User: The target is small ribosomal subunit protein bS16 from Acidobacteriota, possibly just one domain of it: MLSIRLARNGAKKRPFYHIVVSENDRIPTGRAIEILGFVNPIATNGETVRIDGEKAKAWIAKGAQPSKTVLELFKKNAIL
The starting binder is an antibody Fv: VH: EVQLVESGGGLIQPGGSLRLSCVVSGFTISDYFMSWIRQAPGKGLEWVSVIEFSGSTQYADSVKGRFTISRDSSQNTLYLQMNSLRAEDTAVYYCAREGFMDWAWGQGTLVTVSS VL: DIQMTQSPSPLSASVGDRVTITCQASQDIDDYLNWYQQKPGKAPKLLIHDASSLQAGVPSRFSGSGSGTDFTFTISSLQPEDIATYYCQQGDDYPLTFGGGTKVEIK

Structure prediction before any mutation:
Amino acid sequence: MLSIRLARNGAKKRPFYHIVVSENDRIPTGRAIEILGFVNPIATNGETVRIDGEKAKAWIAKGAQPSKTVLELFKKNAIL
Amino acid sequence: EVQLVESGGGLIQPGGSLRLSCVVSGFTISDYFMSWIRQAPGKGLEWVSVIEFSGSTQYADSVKGRFTISRDSSQNTLYLQMNSLRAEDTAVYYCAREGFMDWAWGQGTLVTVSS
Amino acid sequence: DIQMTQSPSPLSASVGDRVTITCQASQDIDDYLNWYQQKPGKAPKLLIHDASSLQAGVPSRFSGSGSGTDFTFTISSLQPEDIATYYCQQGDDYPLTFGGGTKVEIK
């Protein structure tokens, strides 16, 4: 099952997220199929979000299922 | 393919300075948290410094005020400027890209601080 | 700073033995705990992230468990190629810190 989800990077107290396509959303294999962008919730003077909208739409068309959080993120950023 | 290649290590006297470089390929350096981690001969791993996605920096207490982490996005290169070197700074220094599922490490470069 | 206490060090075991390494954090780190394998002259290799999630390509004989402050790394059946030093590392807060390492040897 293909999914699109946030993968946390950085430390818990210094969060940074990649938006990833992965094959198994319940038991991660430790490898993303593709990175679609990022979310930086602690950004002060830069991009808080970057999304490759064309790749995101292509993966959704192939059946990738965005998590609830990613779906809302995509709607907010005019991807869906 | 993700690669990280460190260079700039060598033999230096106490009080001296060295600048380490880490050239990366397969990703854009400024999109990630980048770290230096060191390992003294026969000893364990010690985190040294990070430059965060935003450009903010943090340092281990043992190196604060002496070491400076920086990056050059146009050359896709991470740096560690090491000043006022001490014998206890002798170690293999690793460049690392921090990541939840895909921490990537370089091969390391040896810094020896000795009289 | 978060102190990571790792035991045992060193450890000798026979091929086929179950090997258990523990790591204790000085404060609650949820599951933000990585396990690395390091062979002599090589960079550390990430085996397990977030306490229990196995990296792709890592043999299933390796596993991790725990949360909070107490974590366990297990090799279910030790193989000769598993001779290495193993490190835990917390990812909760900076400075990131490592356990002291466990050198695993075949007796």
């Amino acid at each position: 099952m293909l999914s699109i989800r946030l993968a946390r990077n950085g430390a818990k107290k210094r969060p940074f997220y990649h938006i990833v396509v992965s094959e198994n959303d319940r038991i991660p294999t430790g490898r993303a199929i593709e990175i679609l962008g990022f979310v930086n919730p602690i950004a002060t003077n830069g991009e808080t979000v970057r999304i490759d909208g064309e790749k995101a739409k292509a993966w959704i068309a192939k059946g990738a299922q965005p998590s609830k959080t990613v779906l809302e993120l995509f709607k907010k950023n005019a991807i869906l | 393919e993700v690669q990280l290649v460190e260079s700039g290590g060598g033999l230096i006297q106490p009080g001296g300075s060295l600048r380490l470089s880490c050239v990366v390929s397969g990703f854009t350096i400024s999109d990630y948290f980048m770290s230096w981690i060191r390992q003294a001969p026969g000893k364990g791993l010690e985190w040294v410094s990070v430059i965060e996605f935003s450009g903010s920096t943090q340092y281990a207490d043992s190196v604060k005020g002496r070491f400076t982490i920086s990056r050059d996005s146009s050359q896709n290169t991470l740096y560690l400027q090491m000043n006022s070197l001490r014998a206890e700074d002798t170690a293999v220094y690793y460049c690392a890209r921090e990541g939840f599922m895909d921490w990537a490490w370089g091969q390391g470069t040896l810094v020896t601080v000795s009289s | 700073d978060i102190q990571m206490t790792q035991s045992p060090s060193p450890l000798s075991a026979s091929v086929g033995d179950r090997v258990t390494i523990t790591c204790q954090a000085s404060q609650d780190i949820d599951d933000y705990l990585n396990w690395y394998q390091q062979k002599p002259g090589k960079a550390p290799k990430l085996l397990i992230h977030d306490a229990s999630s196995l990296q792709a390509g890592v043999p299933s004989r390796f596993s991790g468990s725990g949360s909070g402050t107490d974590f366990t790394f297990t090799i279910s059946s030790l193989q000769p190629e598993d001779i290495a030093t193993y490190y835990c590392q917390q990812g909760d807060d900076y400075p990131l810190t490592f356990g002291g390492g466990t050198k695993v040897e075949i007796k």
How does it sit?

Reply: All structures and binding effects here come from computation rather than measurement. Each chain is numbered sequentially, with H: marking heavy-chain residues, L: light-chain residues, and no prefix the target's.

The light chain meets a basic loop, with L:D30 pairing with K12, L:D92 with K13, and L:Y94 resting on A11 and R14. On the heavy side, H:E52 pairs with R14, while H:Y32, H:F33 and H:F53 cover the strand residues H18, F16 and F38.

User: What happens to binding with Q to Y at position H:58?

Reply: It is predicted to deteriorate. H:Q58, in CDR-H2, only grazes R14. The mutant has no reliable pose, so the cause is unclear, and the starting design remains the template, the best so far on which each mutant is built.

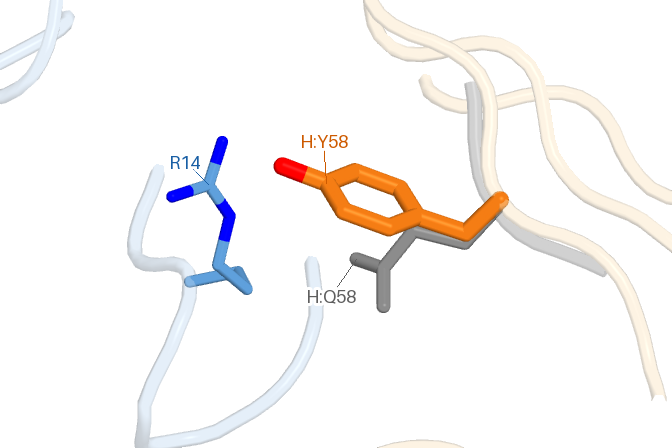
Q to Y at H:58, overlaid on the earlier pose near R14, with the old side chain gray, the new one orange and target residues blue. Throughout, dashed lines are the polar contacts of just the one model drawn; some don't hold up in repeat predictions, and the text doesn't count them.

User: Is the effect of L to F at L:54 with D to E at L:92 positive, negative or null?

Reply: Roughly null, as predicted, so the template stays. L:L54 in CDR-L2 hardly reaches P28, whereas L:D92 in CDR-L3 forms backbone hydrogen bonds with K12 and K13 besides its salt bridge. Keeping the negative charge may make glutamate tolerable, though the mutant's pose is uncertain.

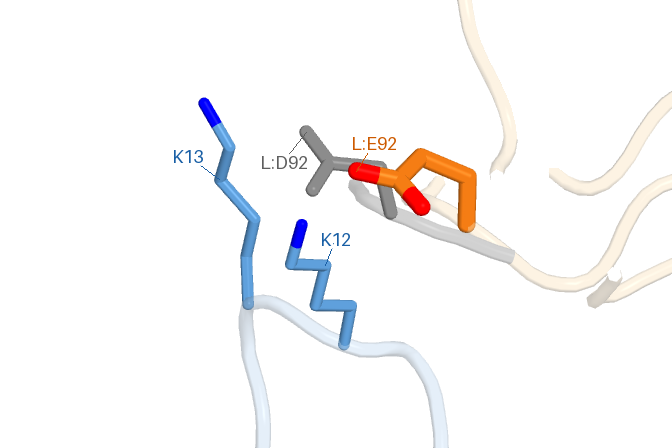
D to E at L:92, with target K12 and K13.

User: What would you expect from D to S at H:31 with Y to F at L:94?

Reply: Expect weaker binding. H:D31 in CDR-H1 brushes F16 and H18, and L:Y94 in CDR-L3 lies against A11 and R14. The mutant gives up a charge and a hydroxyl, but without a dependable pose, neither loss can be singled out.

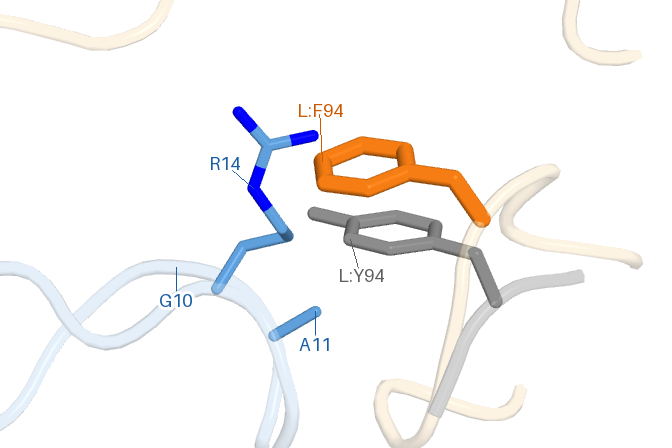
Y to F at L:94, with target G10, A11 and R14.

User: Is D to E at H:31 with F to H at H:33 an improvement?

Reply: Yes, a predicted improvement, and it becomes the template. H:E31 now hydrogen-bonds to H18 through its backbone. H:H33 keeps the phenylalanine's contact with F16 but not with G10, and H:M101 leaves G30. A smaller, more polar ring may seat CDR-H1 better, though either mutation could be responsible.

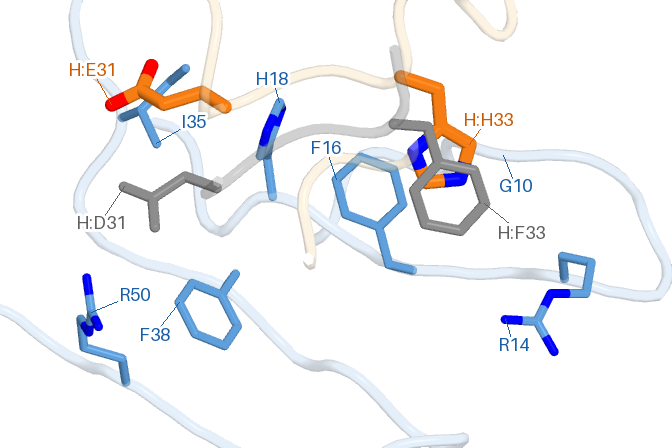
F to H at H:33 and D to E at H:31, with target residues including G10, F16 and H18.

User: Rate Y to R at L:94: helps, hurts or neutral?

Reply: It hurts badly in the prediction. The tyrosine lies against A11 and R14, and no trustworthy pose emerges for arginine. Replacing a ring with a positive charge beside R14 plausibly trades packing for repulsion.

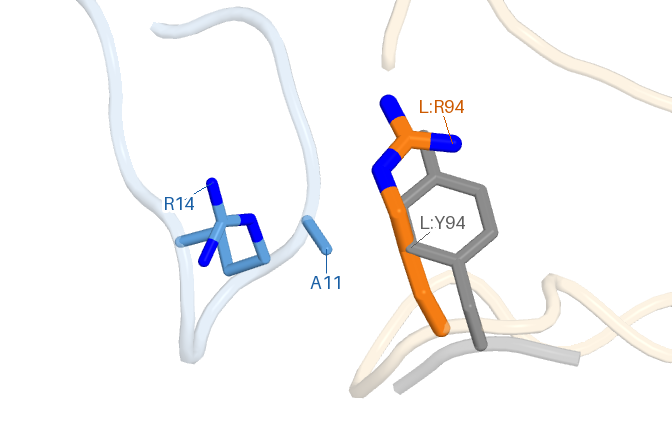
Y to R at L:94, with target A11 and R14.

User: What happens with G to R at L:91 and D to T at L:92?

Reply: Binding probably deteriorates in the model. Both template residues bond backbone to backbone with K12, and L:D92 now pairs with both K12 and K13. The mutant's pose is unresolved, but adding a bulky cation and removing an acid seem ill suited to two lysines.

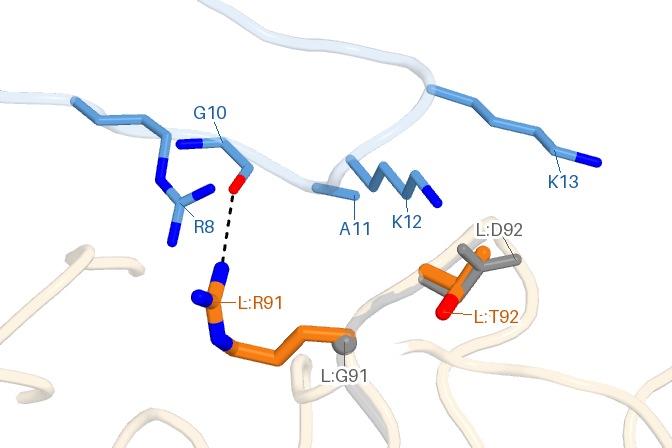
G to R at L:91 and D to T at L:92, with target R8 and G10 through K13.

User: Is D to I at L:92 alone positive, negative or null?

Reply: Strongly negative, by prediction. Isoleucine cannot replace the aspartate's salt bridges to K12 and K13, and the mutant has no reliable pose. Since the mutant with glutamate holds level, charge appears to matter here.

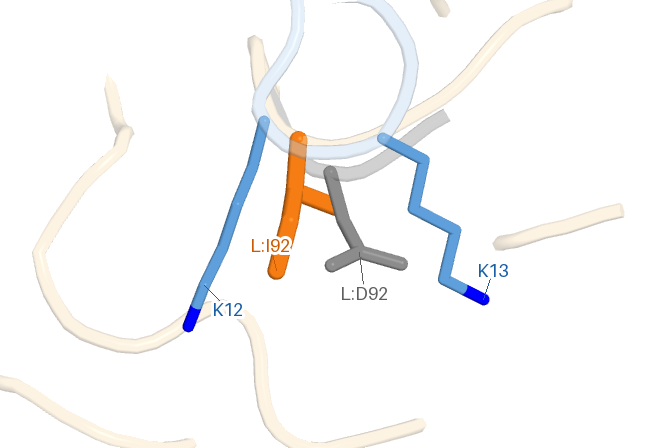
D to I at L:92, with target K12 and K13.

User: What would you expect from Y to Q at H:32?

Reply: Expect weaker binding, likely. The CDR-H1 tyrosine packs against H18, while glutamine only skims H18 and I35. A broad ring probably covers this strand surface better than a flexible amide.

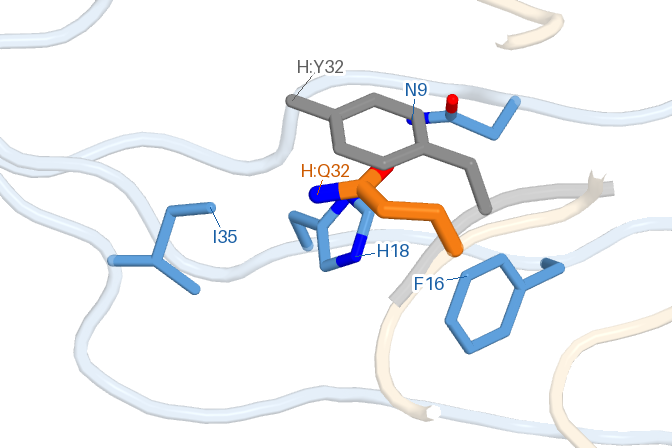
Y to Q at H:32, with target N9, F16, H18 and I35.

User: Does M to L at H:101 with Y to Q at L:32 improve binding?

Reply: No, it is a predicted regression. In CDR-H3, H:L101 packs against P28, where methionine only grazes T29. In CDR-L1, L:Q32 retains the tyrosine's hydrogen bond to R8 and contact with K12, but stops packing on R8. The salt bridges from L:D50 to R8 and L:D92 to K12 also disappear. The ring may organize this charged cluster, though its effect is not isolated.

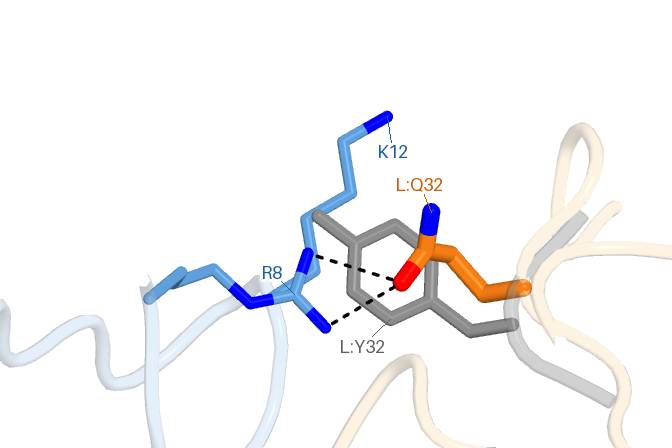
Y to Q at L:32, with target R8 and K12.

User: How do you rate F to V at H:53?

Reply: It helps, as modelled, and gives the new template. This CDR-H2 valine still packs against F16 and F38 but no longer reaches N40. H:E31 gains a salt bridge to R50, while L:D92 loses its bridge to K12. A compact hydrophobic group may fit the two target rings more comfortably.

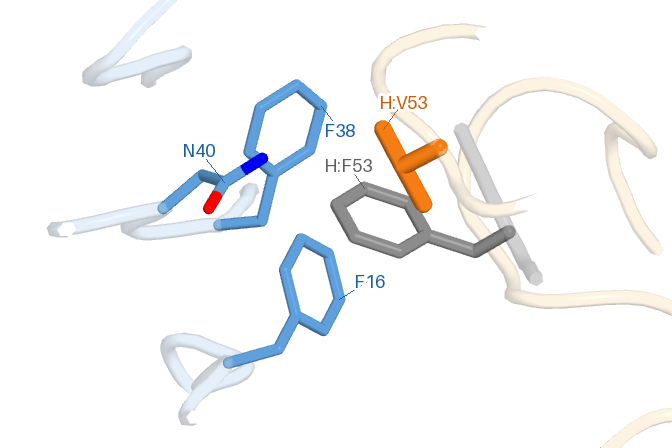
F to V at H:53, with target F16, F38 and N40.

User: What happens with H to V at H:33?

Reply: Predicted binding deteriorates sharply. Histidine rests on F16, whereas valine makes no lasting target contact. H:V53 also loses F38, and L:D30 its salt bridge to K12. A flat ring seems necessary to reach F16 and steady the surrounding interface.

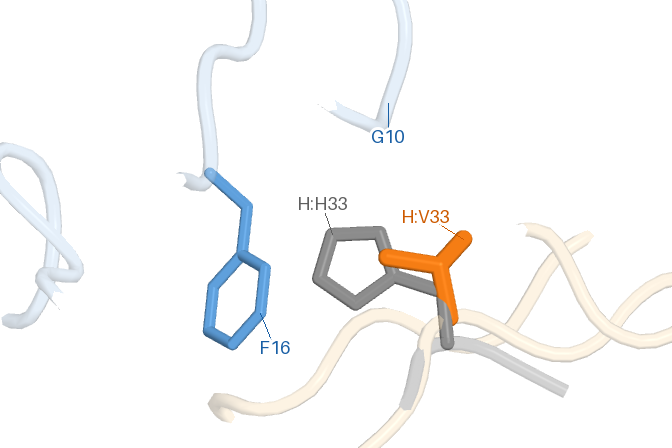
H to V at H:33, with target G10 and F16.

User: Is V to Y at H:53 positive, negative or null?

Reply: The computed effect is strongly negative. Tyrosine keeps F16 and F38, packs on N40, and hydrogen-bonds to N40 and the E47 backbone, while L:D92 regains its bridge to K12. These added contacts do not explain the result, but valine outperforms both aromatics, suggesting that bulk is costly here.

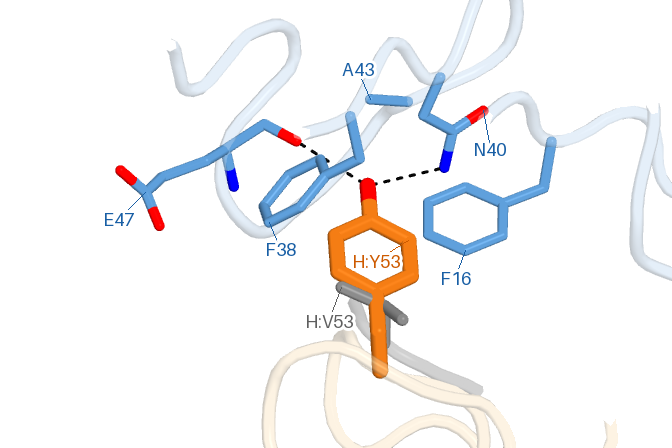
V to Y at H:53, with target F16, F38, N40, A43 and E47.

User: What would you expect from F to V at H:100?

Reply: Expect stronger binding, and this mutant becomes the template. The CDR-H3 phenylalanine only skims R8, N9 and G10, whereas valine packs against R8 and N9. The smaller side chain may nestle closer, apparently outweighing the lost salt bridge between H:E31 and R50.

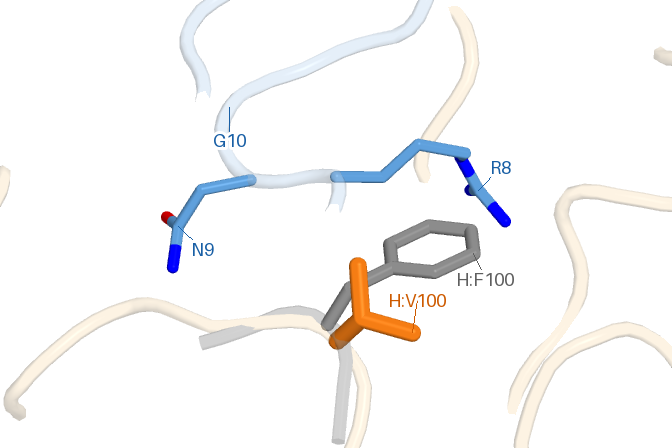
F to V at H:100, with target R8, N9 and G10.

User: Is E to D at H:98 with D to R at L:30 an improvement?

Reply: No, a large predicted regression. H:E98 in CDR-H3 has only marginal contact with N9, while L:D30 in CDR-L1 pairs with K12. Reversing that charge is the likelier culprit, but the mutations come together and the mutant's pose is uncertain.

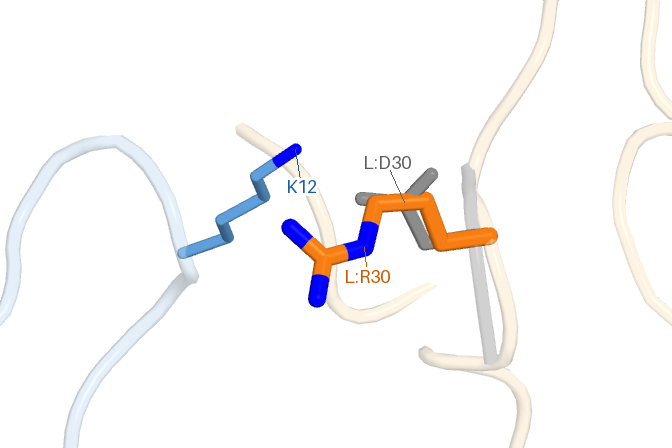
D to R at L:30, with target K12.

User: Does S to D at H:54 with M to S at H:101 help, hurt or do neither?

Reply: It is predicted to help, and both mutations enter the template. H:S54 in CDR-H2 just brushes N40 and N45, whereas aspartate packs on A43 and hydrogen-bonds to the T44 backbone. H:S101 gives up methionine's packing on T29 and G30. The new hold on the T44 loop could explain the gain, although the serine may contribute.

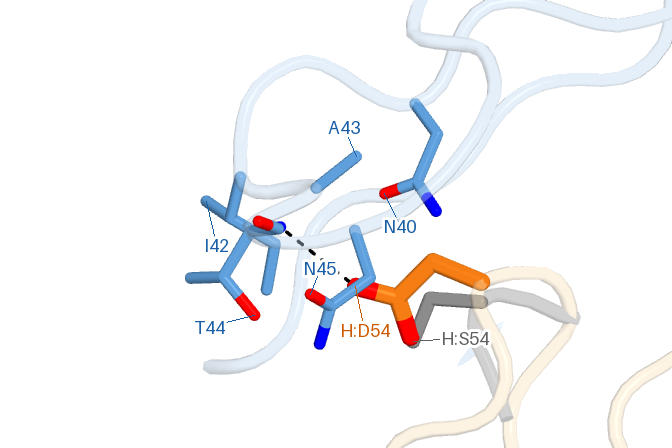
S to D at H:54, with target N40 and I42 through N45.

User: What happens with S to R at H:56 and D to Y at L:93?

Reply: Modelled binding deteriorates greatly. In the template, H:S56 hydrogen-bonds to T44 and L:D93 lies against K13. Both replacements are bulky and make the binder less negative against a basic target, but with no credible pose, their roles cannot be separated.

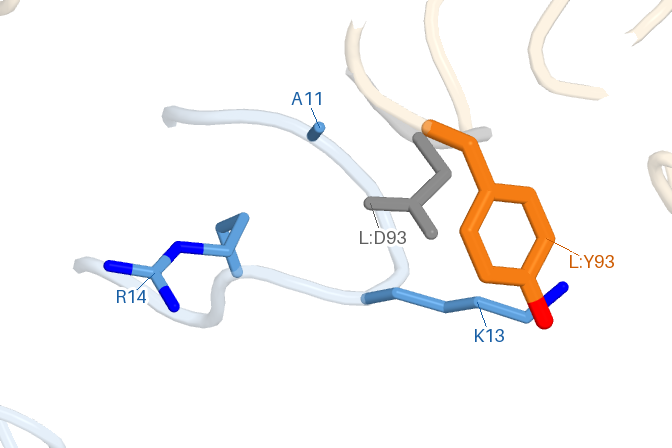
D to Y at L:93, overlaid on the earlier pose, with target A11, K13 and R14.

User: Is S to A at H:30 with H to S at H:33 positive, negative or null?

Reply: Strongly negative in the prediction. Alanine loses the hydrogen bond from H:S30 to R50, and H:S33 scarcely reaches F16, on which histidine rests. This fits the apparent need for a ring at H:33, though the missing hydroxyl at H:30 may also matter.

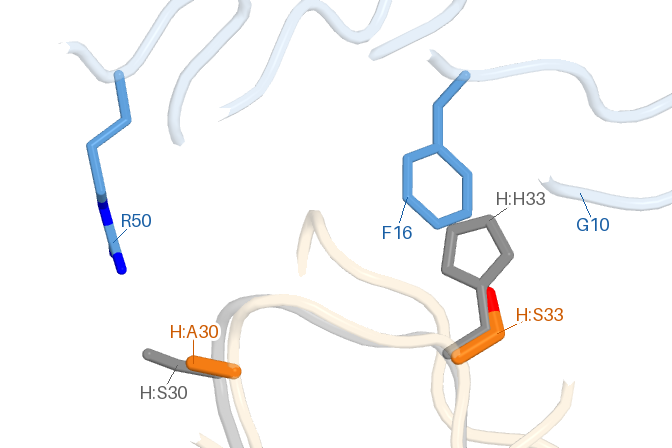
H to S at H:33 and S to A at H:30, with target G10, F16 and R50.

User: What would you expect from D to N at H:54?

Reply: Expect weaker binding. Asparagine hydrogen-bonds to N45 but loses the aspartate's contacts with A43 and the T44 backbone. The two are similar in size, so the carboxylate is probably the better partner for that backbone.

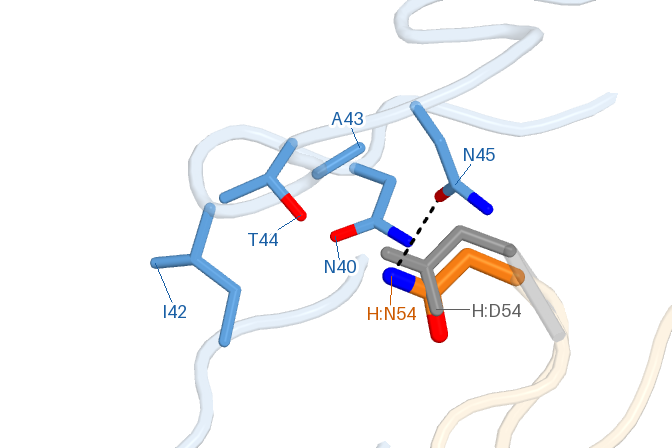
D to N at H:54, with target N40 and I42 through N45.

User: Which design is best overall, and what does this target want?

Reply: The best is the template carrying H:E31, H:H33, H:V53, H:D54, H:V100 and H:S101, with the light chain unchanged. It is predicted to bind far better than the start, with a confidently modelled interface: VH: EVQLVESGGGLIQPGGSLRLSCVVSGFTISEYHMSWIRQAPGKGLEWVSVIEVDGSTQYADSVKGRFTISRDSSQNTLYLQMNSLRAEDTAVYYCAREGVSDWAWGQGTLVTVSS VL: DIQMTQSPSPLSASVGDRVTITCQASQDIDDYLNWYQQKPGKAPKLLIHDASSLQAGVPSRFSGSGSGTDFTFTISSLQPEDIATYYCQQGDDYPLTFGGGTKVEIK

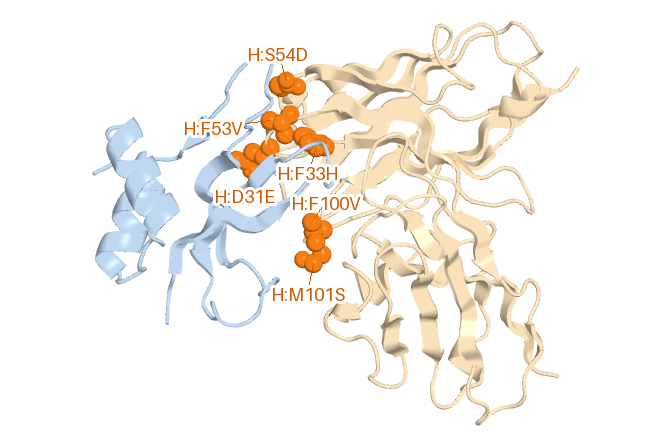
The final complex, with the target pale blue, the binder pale orange and side chains that differ from the start as orange spheres.

The predictions favor acids facing the target's basic residues: L:D30 at K12, L:D92 at K13, L:D50 at R8 and H:E52 at R14, although the last two are never varied. L:G91 and L:D92 also hold the lysine loop through backbone hydrogen bonds.

They favor rings at H:32 against H18 and I35, at H:33 against F16, at L:94 against R14, and probably at L:32 against R8 and K12. Compact valines do better than aromatics at H:53, on F16 and F38, and at H:100, on R8 and N9. At the edges, aspartate at H:54 and serine at H:56 hydrogen-bond to T44, and serine at H:30 to R50.

They argue against positive charges near K12, K13 and R14, removing the acid at L:92, giving up the rings at H:32 and H:33, and adding bulk at H:53, even when it brings more contacts.